Interviewer: The starting design is a minibinder against FliS, a flagellar secretion chaperone from Actinomycetota.

Target: MSSYAAPRAARDAYRDNAVLTASPAGLVVMLYDGIGRFLRQAAAAMEDGDRATASARMQRAEAIISELQVTLDHERGGEISGRLAEIYGFWRRHLDAARVEQDPTKLRHVISQAAELRGAFAAISG

Starting design: SSSSEVRSLLRRSAAFRNLAQEFLNIRASLVPGSPNYEEKMKLLEEIAEELEKRAAELFEEFKELIKNADDDDKDELLIAAARFLRAFAAFMR

Backbone model:
């Protein structure tokens, strides 16, 4: 039977050690900043009435969100990975609503949450 | 950062994603007992070693260039970095 799961869980505390992989948390911080960047651009475009630019910028943010969601390791991340998946799901739904409504306030809501999560990852990375 | 450094990083990150996909394809094709099983296992080990080496370099380069890039380059680098992270995570699974 599998002692594999128990020793693996103990070795996962090892993730704070940067021995085998370069600082993934540092790159995640930059990706959250990127989401904020693209959504601020989209909000400005909405305020200018430029729906096409707003949509293109939102698609860039959505691409980053999609990559982050697929990156989640639910086996090793446990409750935290589940909470992040819920947040990313909310972001996607909120962005969909913002696009239909052309509502920049919904974009700013996601920007604010990304900034909060960014802070948590920055504390871990460094 | 120069345009040349950004273009080089973008090319190498795309090459990493292609090689990671090749790794995943070969791994998915493994059939224990097949005539080419050992050959595939050796190839996977060689590719994994190369992917690990490239990943270490790419993580540091993305962080450095995104930090210093102008607006146009930063947009491209951010998308490429997200795709790189996903490819790396898929390889590590």
């Amino acid at each position: 039977m599998s002692s594999y799961a128990a020793p693996r869980a103990a070795r996962d505390a090892y993730r704070d050690n940067a021995v085998l992989t370069a600082s993934p948390a540092g790159l995640v911080v930059m990706l959250y900043d990127g989401i904020g960047r693209f959504l601020r651009q989209a909000a400005a475009a909405m305020e200018d009435g430029d729906r096409a630019t707003a949509s293109a910028r939102m698609q860039r943010a959505e691409a980053i969100i999609s990559e982050l969601q697929v990156t989640l390791d639910h086996e090793r991340g446990g409750e935290i990975s589940g909470r992040l998946a819920e947040i990313y799901g909310f972001w996607r739904r909120h962005l969909d609503a913002a696009r239909v409504e052309q509502d920049p306030t919904k974009l700013r809501h996601v920007i604010s949450q990304a900034a909060e999560l960014r802070g948590a990852f920055a504390a871990i990375s460094g | 950062s120069s345009s040349s450094e950004v273009r080089s990083l973008l090319r190498r990150s795309a090459a990493f994603r292609n090689l990671a996909q090749e790794f995943l394809n070969i791994r998915a094709s493994l059939v224990p007992g097949s005539p080419n099983y050992e050959e595939k296992m050796k190839l996977l080990e060689e590719i994994a070693e190369e992917l690990e080496k490239r990943a270490a370099e790419l993580f540091e380069e993305f962080k450095e260039l995104i930090k210093n890039a102008d607006d146009d380059d930063k947009d491209e680098l951010l998308i490429a970095a997200a795709r790189f992270l996903r490819a790396f995570a898929a390889f590590m699974r």

How does it sit?

Designer: Structures and binding effects alike are computed here, not measured. The binder's second helix sets Phe59, Lys63 and Ile66 on a largely nonpolar target patch including Pro24, Leu27 and Met30. Its third helix nestles Ala82 against target Leu31, Ile64 and Glu67. Salt bridges join binder Asp71 to target Arg37, Asp75 to Arg37 and Arg60, and Arg86 to Glu67.

Interviewer: Is it worth giving the binder aspartate in place of Glu60 and lysine in place of Arg86?

Designer: Probably not; binding is predicted to fall sharply. Lys86 keeps the salt bridge to target Glu67, but the shorter Asp60 loses a faint touch on target Ala22 and Ser23, and the binder shifts. Neither change can be blamed alone, and the starting sequence remains the working design.

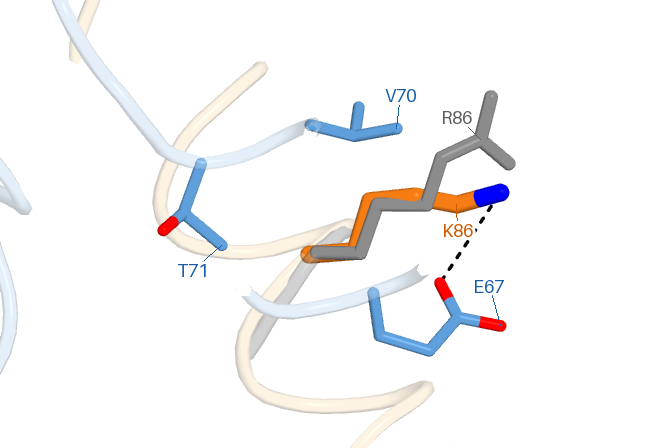
Lysine (orange) in place of binder Arg86 (gray), with target Glu67, Val70 and Thr71 (blue). Dashes in these pictures mark polar contacts in a single prediction; a bond that most other predictions lack is treated as absent in the text.

Interviewer: Take proline in place of Lys63, arginine in place of Ala89 and lysine in place of Arg93. Is the effect positive, negative or null?

Designer: Strongly negative, by prediction. Position 63 loses target Gly26, and Lys93 lacks arginine's hydrogen bonds to the backbone of target Val70 and Leu72. Arg89 still meets target Thr71. Proline may also strain the second helix.

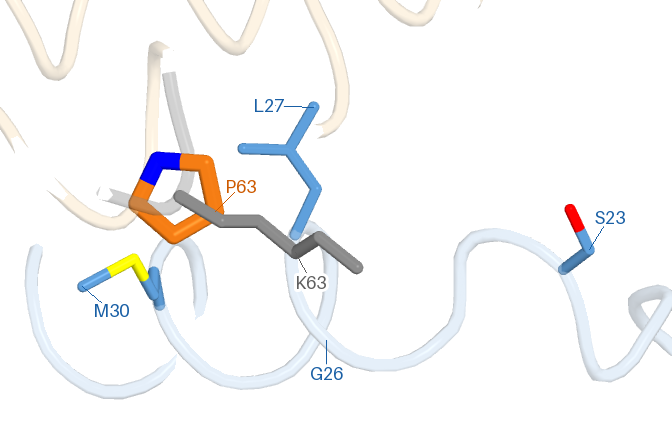
Proline in place of Lys63, with target Gly26 and Met30.

Interviewer: Does valine in place of Lys63, with tryptophan in place of Arg83, improve binding?

Designer: No, predicted binding is much worse. Valine keeps target Met30 but loses Gly26. Trp83 rests on target Glu67, and binder Glu60 gains a hydrogen bond to target Thr21, so the contacts don't explain such a drop.

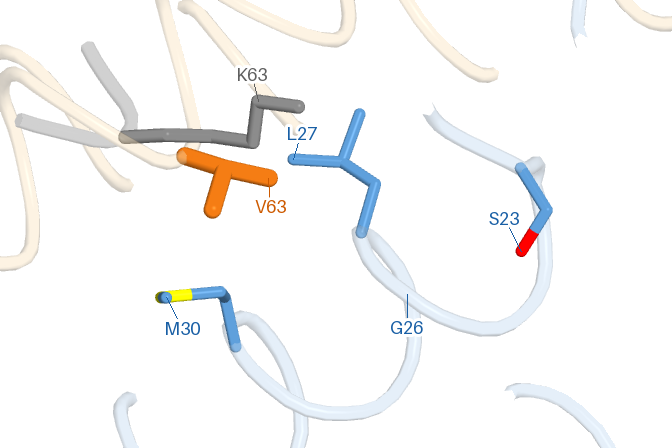
Valine in place of Lys63, with target Gly26 and Met30.

Interviewer: Would asparagine in place of Asp75 and leucine in place of Phe84 pay off?

Designer: Probably not; a large loss is expected. Neutral Asn75 gives up the salt bridges to target Arg37 and Arg60, while the smaller Leu84 leaves target Leu27. The binder shifts and sheds other third-helix contacts. Either change could be responsible.

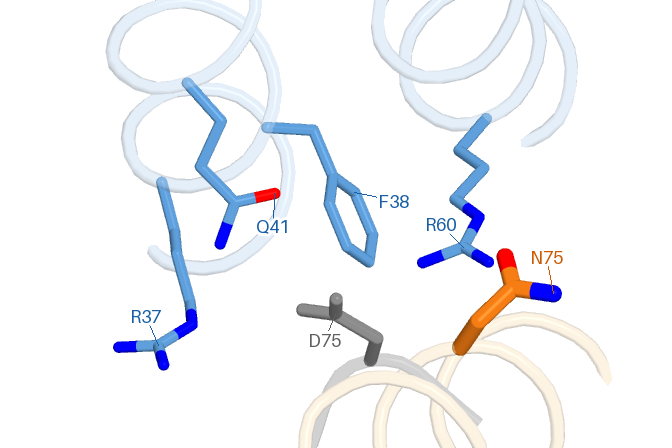
Asparagine in place of Asp75, with target Arg37, Phe38 and Arg60.

Interviewer: Which way does glycine in place of Ala81 move affinity?

Designer: Up, in the model, and this mutant becomes the working design. Alanine presses on target Leu27, whereas glycine only grazes Leu27 and Leu31. Removing the methyl group may let the helix settle more comfortably.

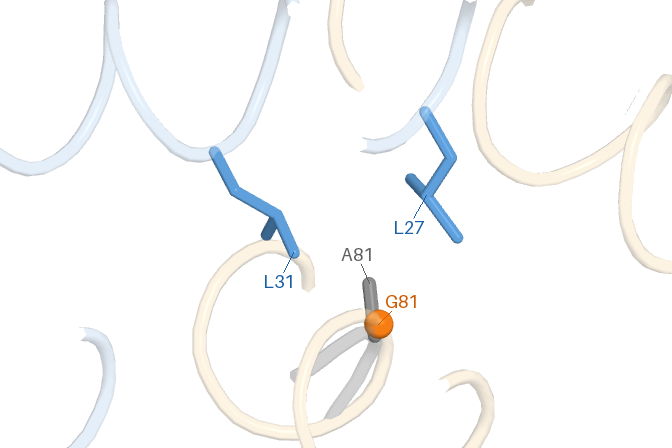
Glycine in place of Ala81, with target Leu27 and Leu31.

Interviewer: Does it bind better with asparagine in place of Ala48 and isoleucine in place of Lys63?

Designer: Yes, predicted binding rises, and both changes carry forward. Ile63 covers target Gly26 and Met30 as lysine does, but without a charge. Asn48 newly brushes target Arg11, and binder Phe59 picks up target Ala22. The credit can't be divided.

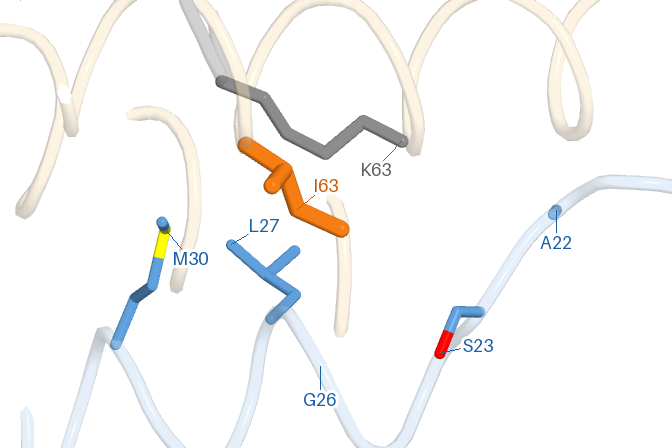
Isoleucine in place of Lys63, with target Gly26, Leu27 and Met30.

Interviewer: Are isoleucine in place of Ala82 and tyrosine in place of Arg93 worth having?

Designer: Probably not; predicted binding plunges, and no reliable complex emerges. Isoleucine may overfill Ala82's space among target Leu31, Ile64 and Glu67. Tyrosine is also unlikely to reproduce arginine's hydrogen bonds to the target backbone from Val70 to Leu72.

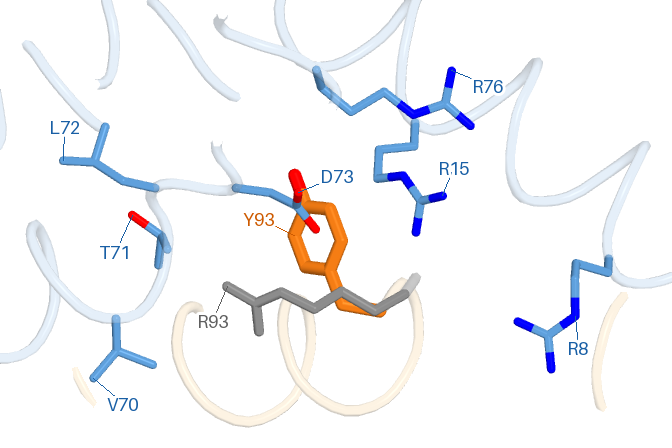
Tyrosine in place of Arg93, with target Val70, Thr71 and Leu72.

Interviewer: What is the effect of tyrosine in place of Asp71 and lysine in place of Arg83?

Designer: Heavily negative, as modelled. Tyr71 keeps the backbone hydrogen bond to target Arg37 but cannot form the salt bridge. Lys83 lies against target Glu67 just as arginine does, so the lost charge is the likelier cause.

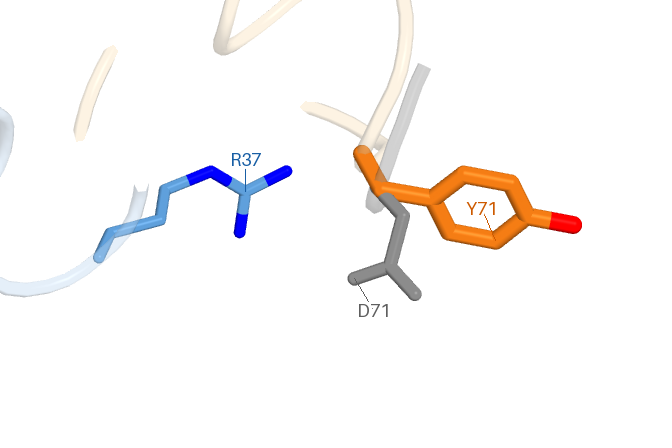
Tyrosine in place of Asp71, with target Arg37.

Interviewer: Does leucine in place of Phe23 help?

Designer: No, it is predicted to bind worse. Neither side chain holds steady contact with the target, though binder Phe59 loses target Ala22. The effect may be indirect, through the binder's own packing.

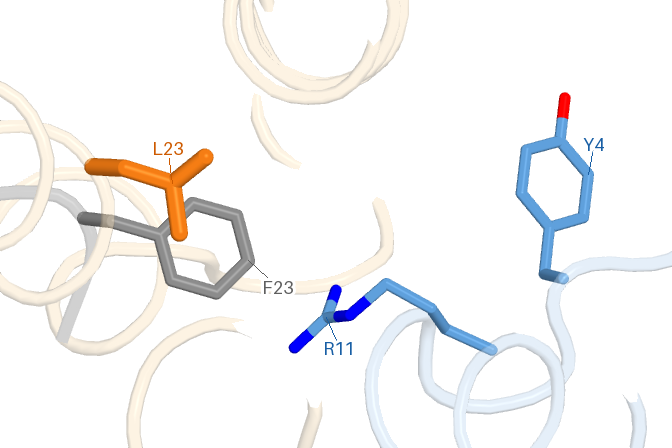
Leucine in place of Phe23, with target Tyr4 and Arg11.

Interviewer: Is arginine in place of Glu52 worthwhile?

Designer: Not for binding; little difference is expected. A glancing contact with target Tyr14 gives way to one with Val19. Neither residue forms a salt bridge, which may be why reversing the charge hardly matters. Glu52 stays.

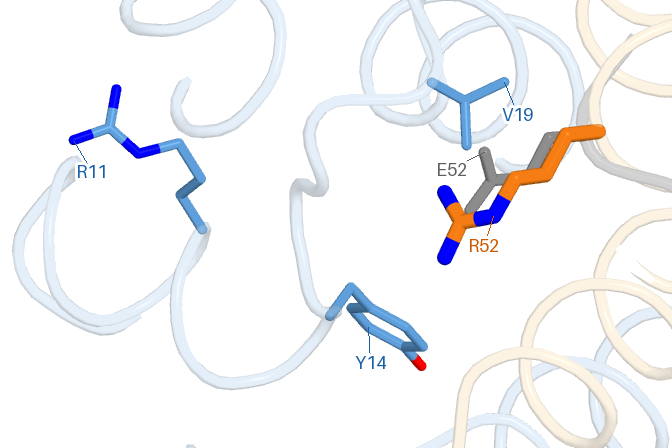
Arginine in place of Glu52, with target Tyr14 and Val19.

Interviewer: And alanine in place of Ile63: positive, negative or null?

Designer: About null, by prediction. Alanine keeps target Met30 but loses Gly26, and binder Lys67 slips off Met30. Ile63 stays, yet its bulk seems dispensable, so losing Gly26 probably doesn't explain the proline and valine mutants.

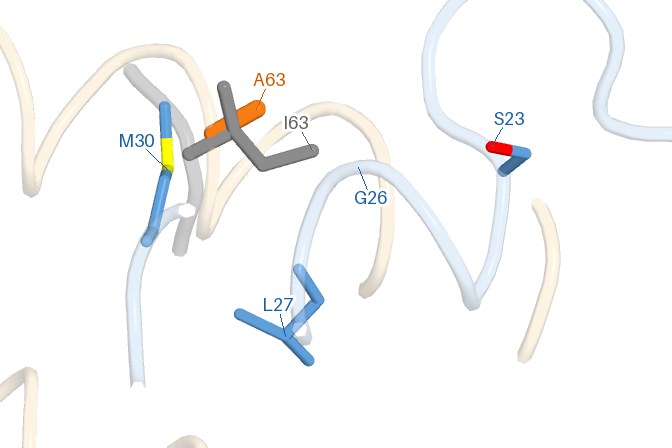
Alanine in place of Ile63, with target Gly26 and Met30.

Interviewer: Do tyrosine in place of Arg27 and methionine in place of Phe59 strengthen binding?

Designer: No, computed binding weakens. Tyr27 removes a positive charge near target Arg11 but finds no lasting contact. Met59 keeps the ring's target partners and adds Ser23. A flexible chain may fit less snugly, but the contacts leave the cause open.

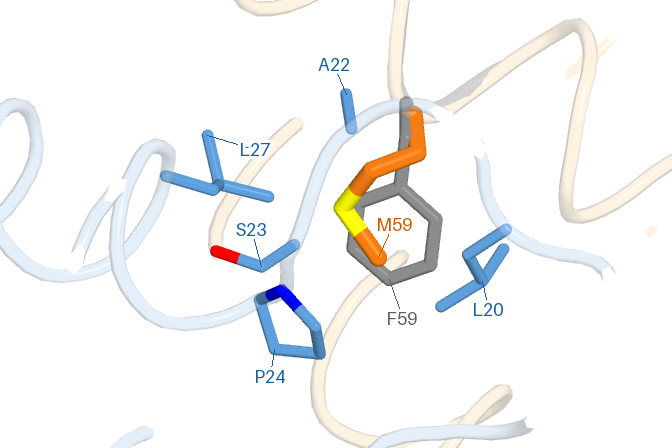
Methionine in place of Phe59, with target Ala22, Ser23, Pro24 and Leu27.

Interviewer: Is it worth combining tryptophan in place of Phe23, arginine in place of Ala82 and glutamine in place of Met92?

Designer: Probably not; predicted binding collapses, with no dependable placement for the binder. Met92's packing against target Arg11 and Arg15 could be at stake. This is also another mutant enlarging Ala82, which suggests crowding without isolating it.

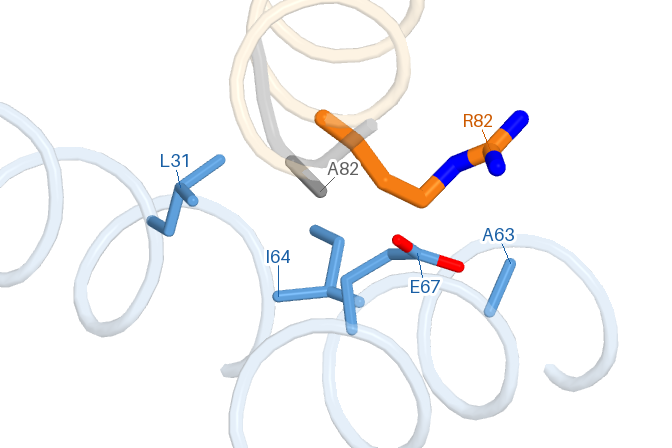
Arginine in place of Ala82, with target Leu31, Ile64 and Glu67.

Interviewer: Which way do isoleucine in place of Arg27, arginine in place of Lys67 and lysine in place of Ala89 move affinity?

Designer: Far down, in the prediction. Ile27 sits clear of the target, Arg67 keeps target Met30, and Lys89 keeps target Thr71. The contacts offer no explanation, although both mutants with a long, positive residue at 89 fare badly.

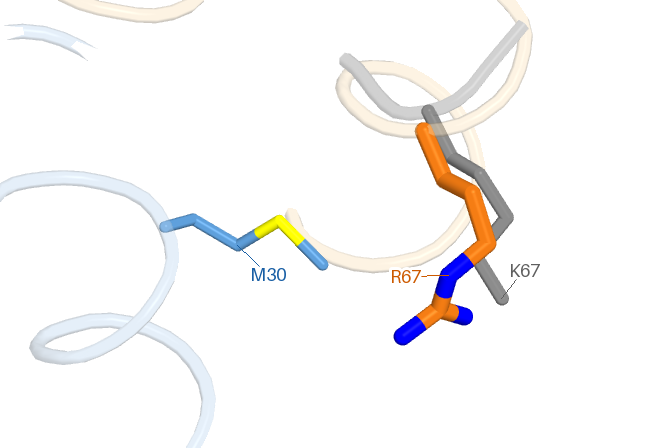
Arginine in place of Lys67, with target Met30.

Interviewer: Is binding better with aspartate in place of Glu60 and lysine in place of Leu85?

Designer: No, it is expected to be far worse. Asp60 hydrogen-bonds to target Ser23, and Lys85 leaves target Thr71 for Val28 and a salt bridge with Glu75. Meanwhile binder Phe59 loses target Ala22, and Arg93 loses its bond to target Val70. Placing a charge in nonpolar surroundings may be costly, but Asp60 appears in the earlier large loss too.

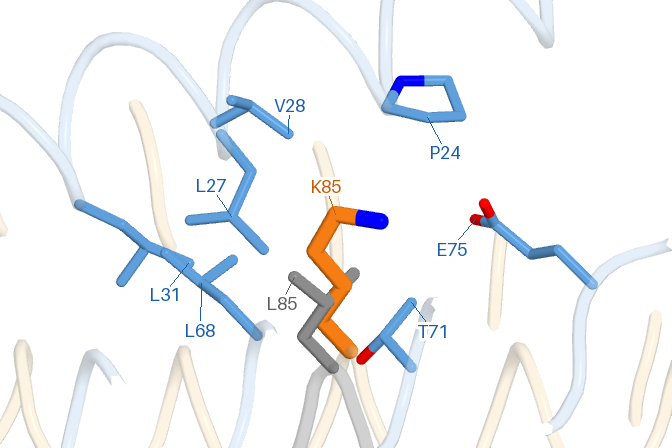
Lysine in place of Leu85, with target Val28, Thr71 and Glu75.

Interviewer: Would leucine in place of Glu52, lysine in place of Arg83 and leucine in place of Ala90 pay off?

Designer: Probably, yes. A gain in binding is predicted, and all three join the working design. Leu52 lies against target Tyr14, which glutamate only skims, and Leu90 reaches target Val70. Lys83 eases away from target Glu67. The added nonpolar packing plausibly helps, though no change is isolated.

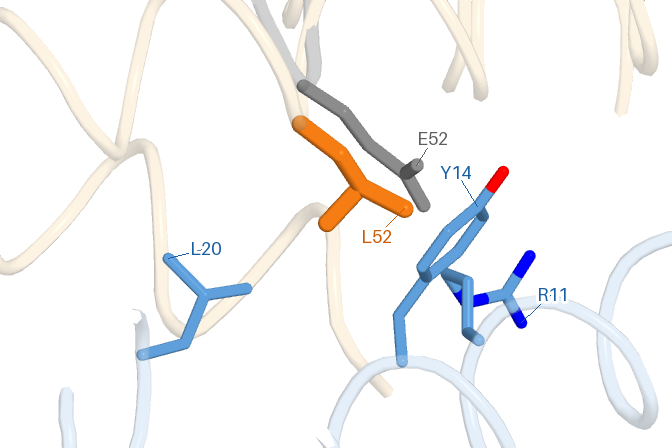
Leucine in place of Glu52, with target Arg11, Tyr14 and Leu20.

Interviewer: What is the effect of histidine in place of Phe23?

Designer: Essentially null, as computed. Phe23 now rests on target Arg11, and histidine gives that up, so the contact seems to matter little. A flat ring may preserve the binder's packing better than leucine. Phe23 stays.

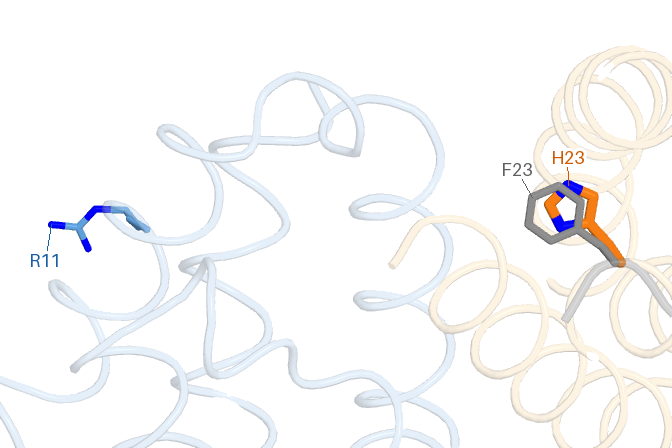
Histidine in place of Phe23, with target Arg11.

Interviewer: Does tryptophan in place of Phe59 improve binding?

Designer: No, predicted binding drops steeply. Tryptophan keeps target Pro24 but loses Leu27. Binder Asn48 and Phe91 also lose contacts with target Arg11, and Met92 its hydrogen bond to target Arg15. The larger ring probably fits poorly, disturbing distant contacts.

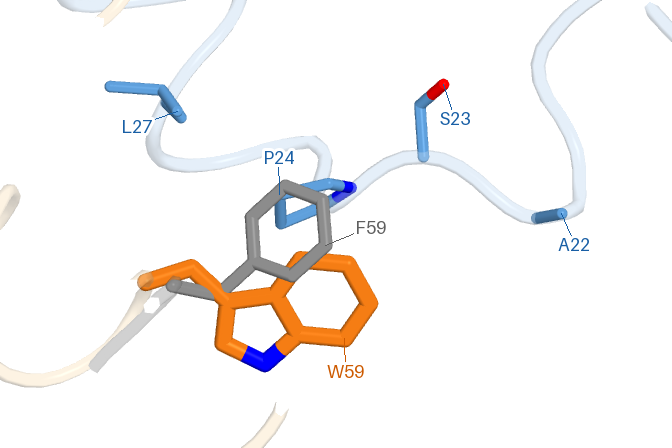
Tryptophan in place of Phe59, with target Pro24 and Leu27.

Interviewer: Which design comes out best overall?

Designer: The one carrying Asn48, Leu52, Ile63, Gly81, Lys83 and Leu90. It is predicted to bind far better than the start, with a confidently modelled interface.

Final design: SSSSEVRSLLRRSAAFRNLAQEFLNIRASLVPGSPNYEEKMKLLEEINEELLKRAAELFEEFIELIKNADDDDKDELLIAGAKFLRAFALFMR

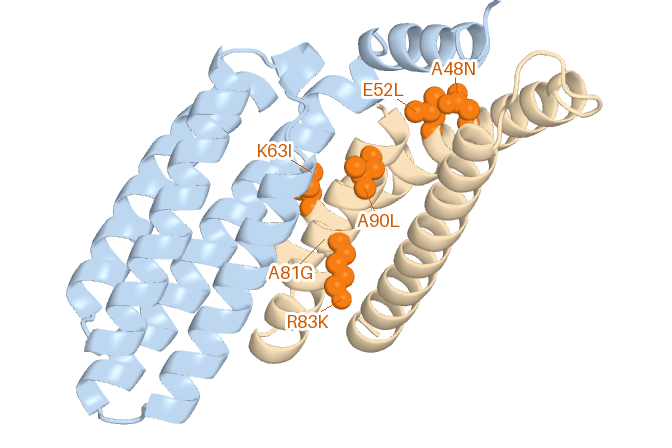
The final complex, with the target pale blue, the binder pale orange and side chains differing from the start as orange spheres.

Interviewer: What does this target want from a binder?

Designer: The predictions favor phenylalanine at binder position 59, against target Pro24 and Leu27, and glycine at 81. Position 63, beside target Met30, accepts isoleucine or alanine, while 23 tolerates phenylalanine or histidine.

Evidence from combined changes is less certain. It favors a small residue at 82, aspartates at 71 and 75 facing the target's arginines, and Arg93 for bonding to the target backbone. It also favors nonpolar Phe84 and Leu85, with leucines at 52 and 90 covering target Tyr14 and Val70.

The predictions argue against tryptophan at 59 and leucine at 23. More tentatively, they discourage bulk at 82, proline at 63, aspartate at 60, positive charges at 85 or 89, and neutralizing either of the aspartates that face target Arg37.